Q: The target is a 3'-5' exonuclease from Bradyrhizobium, possibly just one domain of it: MSIDAEAHCVAEWFLDRKKAGYEWSQMACLYPEHWIGGRVAQILSGHGAPIDIAKDNRNRVSVKRVAVRFLSMHSAKGLEFPCVAIAGLGLLGRHGETVEECVRLTYVGVTRATHEALLTYSSESALVQRLIAWPAPRRRSFTR

The starting design is a 63-residue minibinder: MSEELFIIRLQFTDDGIYARAKLKDTEDGTVILEEAVRFVIPSDDDDEDLINIILFAMRSFRR

Predicted complex (target, then binder):
């Protein structure tokens, strides 16, 4: 239930970005689990948005296609889009990843965005609690 | 039902990163909390500052 609400929220955000003047090709949805990305894609497709899901490996990472790009967070390194949504952030860490690895994945995902990012989560997993409690130093500067 | 939907919007501007945080009840869609949180980033390209902004935005729901 909450994951379906999350997917609708993400889809609505992309539709709103289209209304704000972004092109479909300028949008990417990242996710830690394929099923939440698939739900978002299904909702968007129902509203007429063209979809490119990377799990078929046919049109992966082509920014020239007129389509909202869907790919796992683990596959997003080296790509860049004006608008990026991370759906299901609370699902990270389910395969034994450390908190630091999850923080790094989150950072990599958000930095794919050049203009706007959306992050959603609906799970109060132990990971989400650890992320919220993660130390937040002002800067990591040793003797520089 | 105990789950809630947490929504963080970030806008990257020349003046910094602007964040908006929203908390919704997943059962009926009621907006429980909505706040605008604004961060000014130093002009340096420091990855740690971005991570800290994301974490601060996530924490806004815990006050």
């Amino acid at each position: 239930m909450s994951i379906d609400a999350e997917a609708h929220c993400v889809a609505e955000w992309f539709l709103d970005r289209k209304k704000a003047g972004y092109e479909w090709s300028q949008m990417a949805c990242l996710y830690p689990e394929h099923w939440i990305g698939g739900r978002v894609a299904q909702i968007l497709s129902g509203h007429g948005a063209p979809i490119d899901i990377a799990k078929d490996n046919r049109n992966r990472v082509s920014v020239k296609r007129v389509a909202v790009r869907f790919l796992s967070m683990h596959s997003a390194k080296g790509l860049e889009f004006p608008c990026v949504a991370i759906a299901g952030l609370g699902l990270l860490g389910r395969h034994g990843e450390t908190v630091e690895e999850c923080v790094r994945l989150t950072y990599v995902g958000v930095t794919r965005a050049t203009h706007e990012a959306l992050l959603t989560y609906s799970s109060e997993s132990a990971l989400v609690q650890r992320l919220i409690a993660w130390p937040a130093p002002r800067r990591r500067s040793f003797t520089r | 039902m105990s789950e809630e939907l947490f929504i963080i919007r970030l806008q990257f501007t020349d003046d910094g990163i602007y964040a908006r945080a929203k908390l919704k009840d997943t059962e009926d869609g009621t907006v429980i909390l909505e706040e605008a949180v604004r961060f000014v980033i130093p002009s340096d390209d420091d990855d740690e500052d971005l991570i800290n902004i994301i974490l601060f935005a996530m924490r806004s729901f815990r006050r």

Where do they meet?

A: The binder's first strand pairs with the target backbone from His115 to Tyr121, while its helix lies against target residues including Val103, Tyr107, Leu131, Ile132 and Trp134. All structures and binding effects described here come from a prediction model, not from laboratory measurement.

Q: What does p.Glu48Asp do in the binder's helix?

A: Predicted affinity holds level, so the starting design remains the incumbent, the best so far. Glu48 only grazes the target's Arg139, and aspartate, with the same charge but less reach, finds no lasting partner.

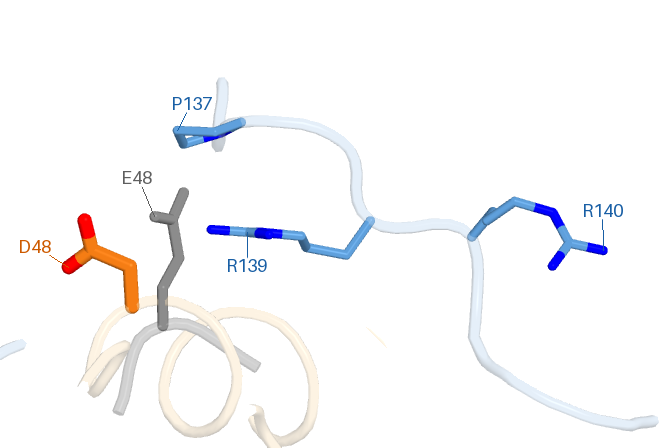
The p.Glu48Asp change near target Pro137, Arg139 and Arg140, with the old side chain gray, the new one orange and target residues blue. Throughout, dashed lines are the polar contacts of just the one model drawn; the description keeps to bonds found in a majority of the models.

Q: And p.Asp47Met, one position earlier?

A: The modelled interface improves, and this candidate becomes the incumbent. Aspartate hydrogen-bonds to the target's Tyr107; methionine gives up that bond but rests against both Tyr107 and Arg104. A flexible nonpolar chain may suit the aromatic ring and arginine's hydrocarbon stem better than a short acid does. The binder's Ile54 also moves from target Val110 to Leu119, and binder Phe61 reaches target Tyr121.

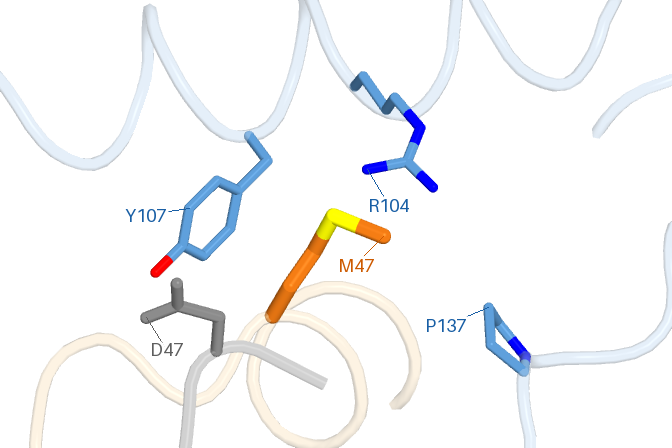
The p.Asp47Met change with target Arg104, Tyr107 and Pro137.

Q: How does p.Lys22Ile fare in the second strand?

A: Computed binding goes up, and the change is carried forward. Neither side chain has a persistent contact with the target, so the contacts do not explain it. Isoleucine favors strands and might steady the binder's fold.

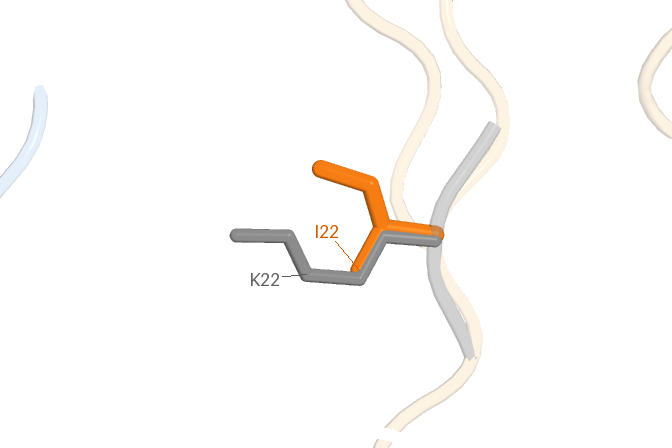
The p.Lys22Ile change, with no target residue near enough to draw.

Q: What about p.Ile32Leu in the third strand?

A: The prediction hardly moves, and the incumbent stays. One hydrophobic side chain replaces its isomer, and neither engages the target.

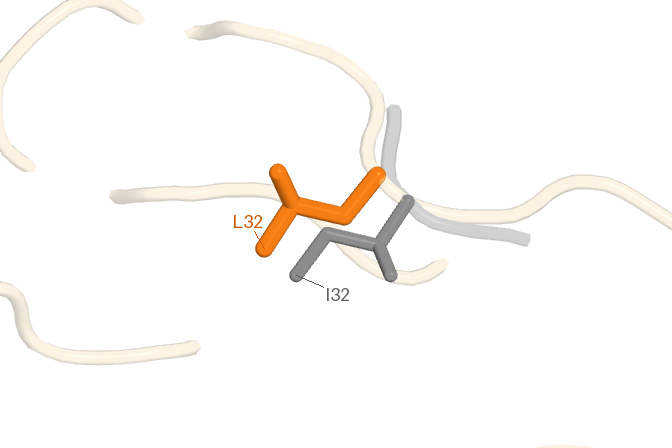
The p.Ile32Leu change, with no target residue within drawing range.

Q: What happens with p.Leu10Lys in the first strand?

A: Predicted affinity falls steeply, so leucine stays. Leu10 forms a backbone hydrogen bond with the target's Ala117 and nestles against Ala117 and Leu119. With lysine, the model cannot place the binder reliably, leaving the new contacts unknown. The likely cost is forcing a charge into a nonpolar patch.

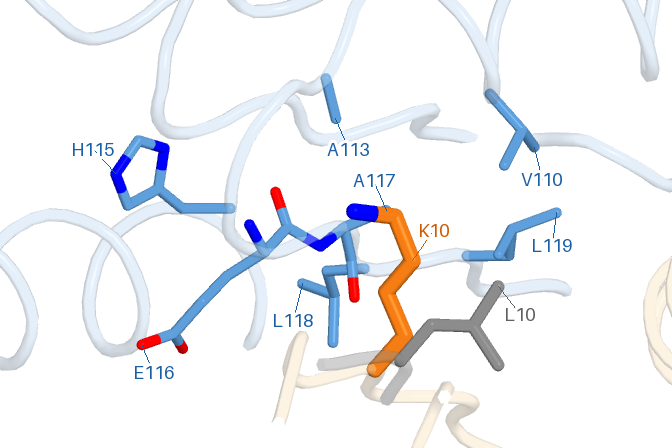
The p.Leu10Lys change laid onto the earlier design's pose, among target residues including Val110, Ala117 and Leu119.

Q: And p.Phe6Leu on the same strand?

A: It is predicted to weaken binding and is dropped. The backbone bond to target Tyr121 survives, but the side chain leaves the target's Tyr121 and Ser122 for Leu131. The pose shifts, and the losses include binder Ile7's contact with target Thr120 and binder Arg59's hydrogen bond to target Ile132. Leucine may lack the reach to take the ring's place.

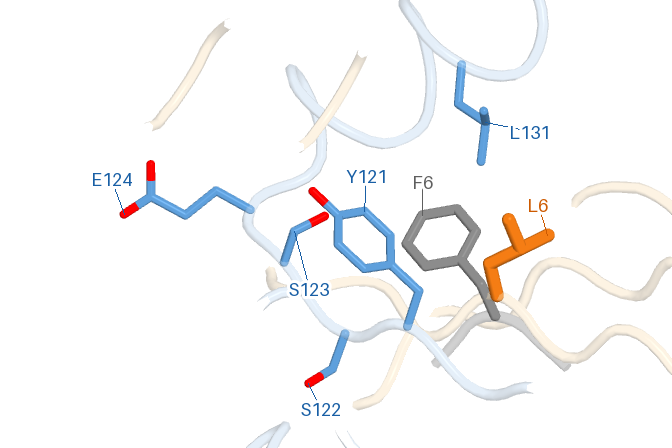
The p.Phe6Leu change with target residues including Tyr121, Ser122 and Leu131.

Q: What about p.Arg20Thr in the second strand together with p.Ile51Met in the helix?

A: Computed binding is about the same, and neither is kept. Binder position 20 stays clear of the target. Met51 retains isoleucine's contacts with target Val103 and Tyr107 and adds Thr106, with no net benefit for the pair.

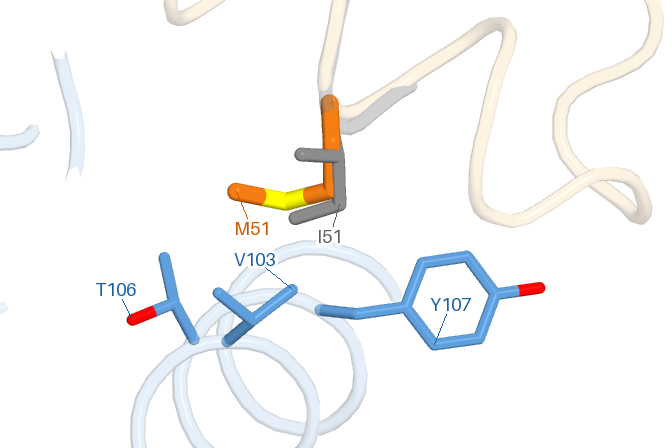
The p.Ile51Met change with target Val103, Thr106 and Tyr107.

Q: And p.Phe39Tyr in a loop together with p.Leu55Ser in the helix?

A: Predicted affinity rises, and both enter the incumbent. Binder position 39 holds no target contact before or after. Leu55 leans on the target's Leu131, whereas serine hydrogen-bonds to the backbone of Leu131 and Ile132. Binder Ile51 also trades target Tyr107 for Leu131 and Trp134, and binder Met58 gains target Val128. A small hydroxyl side chain may let the helix settle against exposed backbone, but neither change is tested alone, so neither can take the credit.

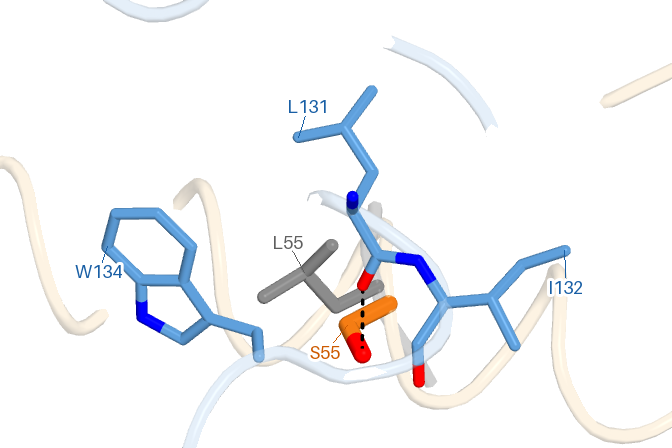
The p.Leu55Ser change with target Leu131, Ile132 and Trp134.

Q: How does the candidate with p.Ile7His in the first strand and p.Ile41Leu in a loop compare?

A: It is less likely to bind, by the model, and is set aside. Histidine keeps isoleucine's contacts with target Cys9 and Thr120 and adds Leu118, which binder Arg9 loses. Binder Phe61 also leaves target Tyr121. A polar ring may fit this largely nonpolar spot poorly, although the loop change, which makes no target contact, could contribute.

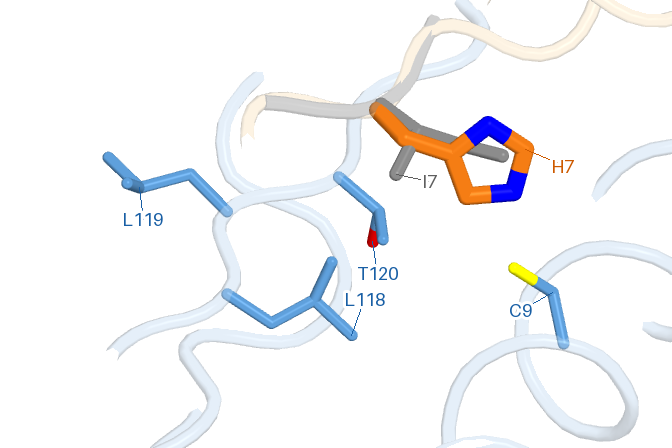
The p.Ile7His change with target Cys9, Leu118, Leu119 and Thr120.

Q: What does p.Asp49Glu do in the helix?

A: The modelled interface is no better or worse, so aspartate stays. The charge is conserved, and neither acid settles against the target.

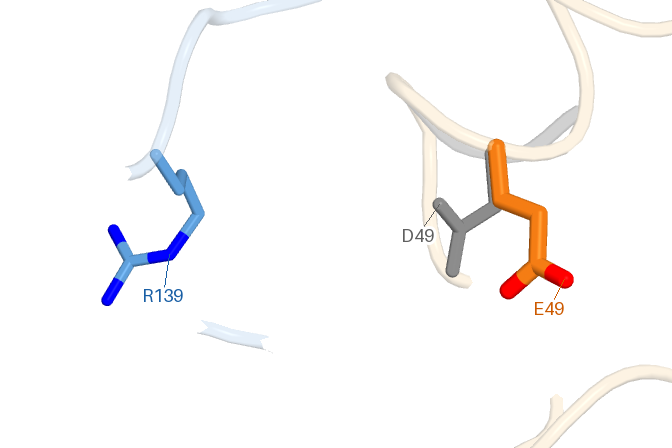
The p.Asp49Glu change with target Arg139.

Q: What if p.Phe6Leu is paired with p.Arg9Asn, also in the first strand?

A: Computed binding goes down, and the incumbent stands. Leu6 keeps the backbone bond and side-chain contact with target Tyr121, and Asn9 touches target Leu118 as arginine does. However, binder Leu10 loses its packing against target Ala117, and binder Phe61 loses target Tyr121. This agrees with the earlier result for leucine alone, though asparagine's share is unknown.

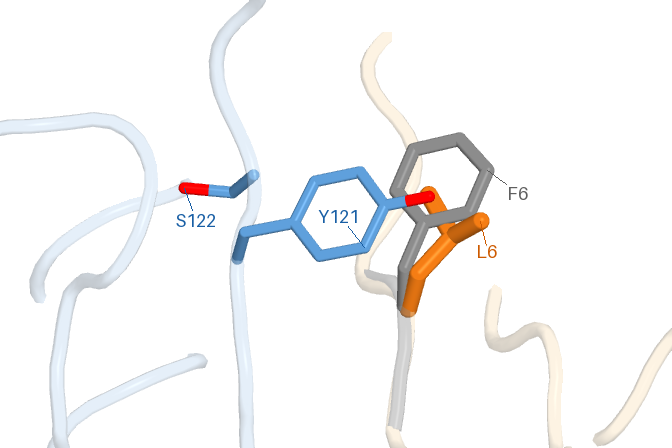
The p.Phe6Leu change with target Tyr121 and Ser122.

Q: And p.Leu5Phe in the first strand with p.Ile41Val in the loop?

A: Predicted affinity is essentially unchanged, and neither is adopted. Phenylalanine adds target Ala5 and Ser122 to leucine's partners, Glu6 and Cys9, while binder position 41 remains off the interface. Losses elsewhere may offset this: binder Ile7 parts from target Thr120, and binder Met58 from target Val128.

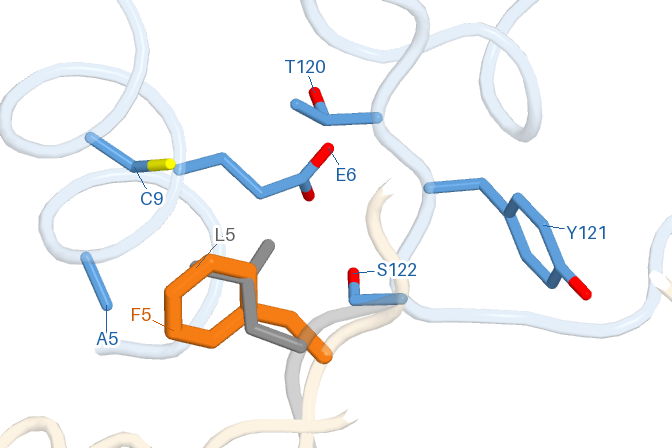
The p.Leu5Phe change with target residues including Ala5, Glu6, Cys9 and Ser122.

Q: What about p.Arg62His near the end of the helix?

A: Computed binding stays level, and arginine is retained. Histidine sits against target Ile132, which arginine only brushes, but binder Ser55 loses its hydrogen bond to that residue and binder Phe61 loses target Tyr121. The effects may cancel.

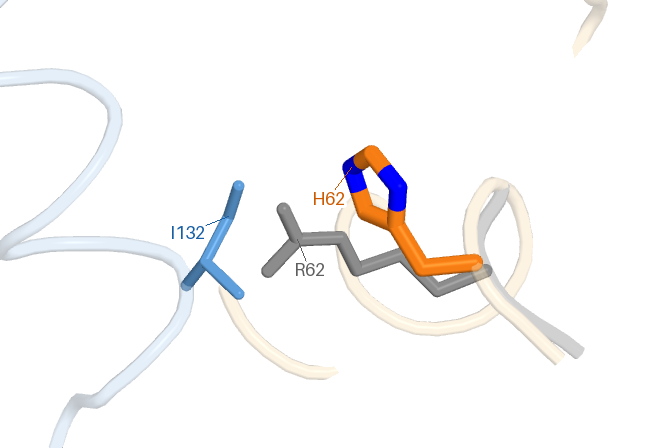
The p.Arg62His change with target Ile132.

Q: How does p.Ile51Met fare on its own?

A: This candidate is about as likely to bind as the incumbent, by the model, and is not kept. Isoleucine now meets the target's Val103, Leu131 and Trp134; methionine meets Tyr107 and Trp134. This broad hydrophobic surface seems to accept either shape.

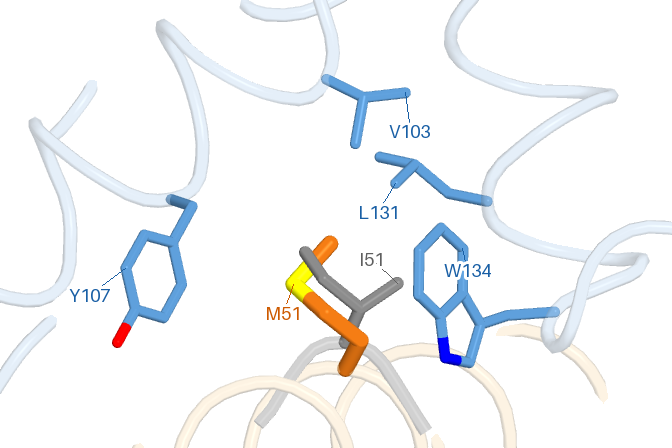
The p.Ile51Met change with target Val103, Tyr107, Leu131 and Trp134.

Q: And p.Phe6Arg in the first strand?

A: Predicted affinity shows little difference, so phenylalanine stays. Arginine preserves both the backbone bond and the side-chain contact with target Tyr121. A ring is apparently not essential here: arginine's long stem and flat tip may cover the tyrosine in a way the shorter leucine cannot.

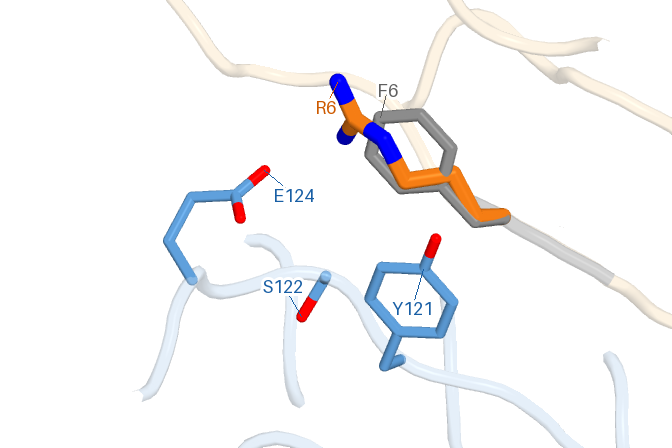
The p.Phe6Arg change with target Tyr121, Ser122 and Glu124.

Q: What does p.Asn52Ser do in the helix?

A: The modelled interface neither improves nor deteriorates, and asparagine stays. Asn52 hydrogen-bonds to target Trp134, whereas serine bonds to the target's Pro135 backbone and touches Ala136 and Pro137. One polar anchor appears to substitute for another.

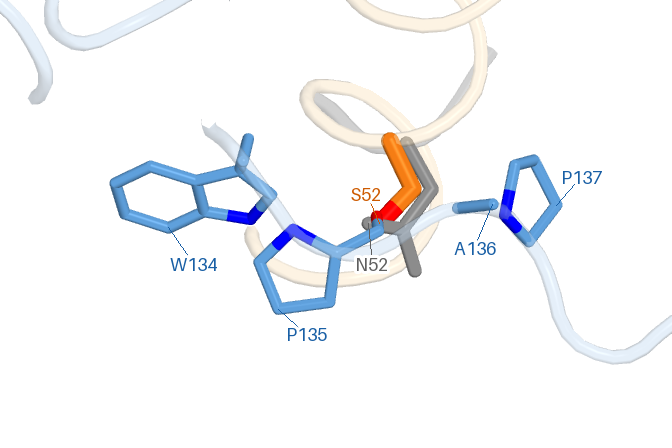
The p.Asn52Ser change with target Trp134, Pro135, Ala136 and Pro137.

Q: Which design comes out best overall?

A: The incumbent carrying p.Lys22Ile, p.Phe39Tyr, p.Asp47Met and p.Leu55Ser. Its predicted binding is far better than the starting design's, and its interface is modelled with confidence. Its sequence is: MSEELFIIRLQFTDDGIYARAILKDTEDGTVILEEAVRYVIPSDDDMEDLINIISFAMRSFRR

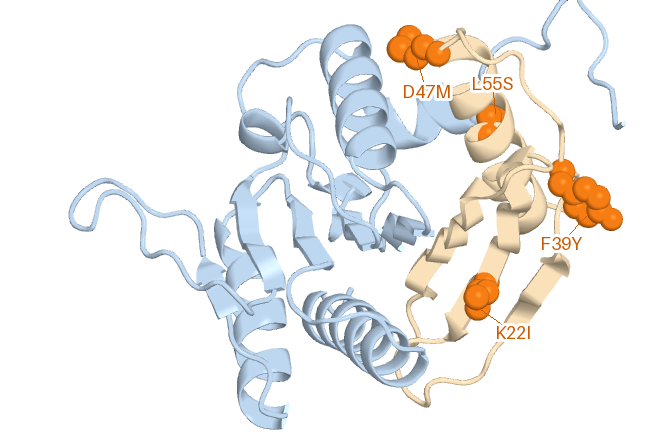
The whole final complex, with the target pale blue, the binder pale orange and side chains that differ from the start as orange spheres.

Q: What does this target want from a binder?

A: The predictions favor a strand whose backbone, at binder positions 6, 8, 10 and 12, pairs with target Tyr121, Leu119, Ala117 and His115. Along it, they favor nonpolar leucine at 10, a large side chain such as phenylalanine or arginine at 6, and probably isoleucine at 7.

On the binder's helix, they favor methionine over aspartate at 47, against target Tyr107, and accept either isoleucine or methionine at 51 and a small hydrogen-bonding residue at 52. Serine at 55, bonded to the target's Leu131 and Ile132 backbone, is favored in combination with binder Tyr39. Away from the interface, isoleucine is preferred to lysine at binder position 22.

They argue most strongly against lysine at binder position 10, and also against leucine at 6 and the pairing of His7 with Leu41. Extra contacts at one residue are not enough to raise predicted affinity, especially when others lose theirs.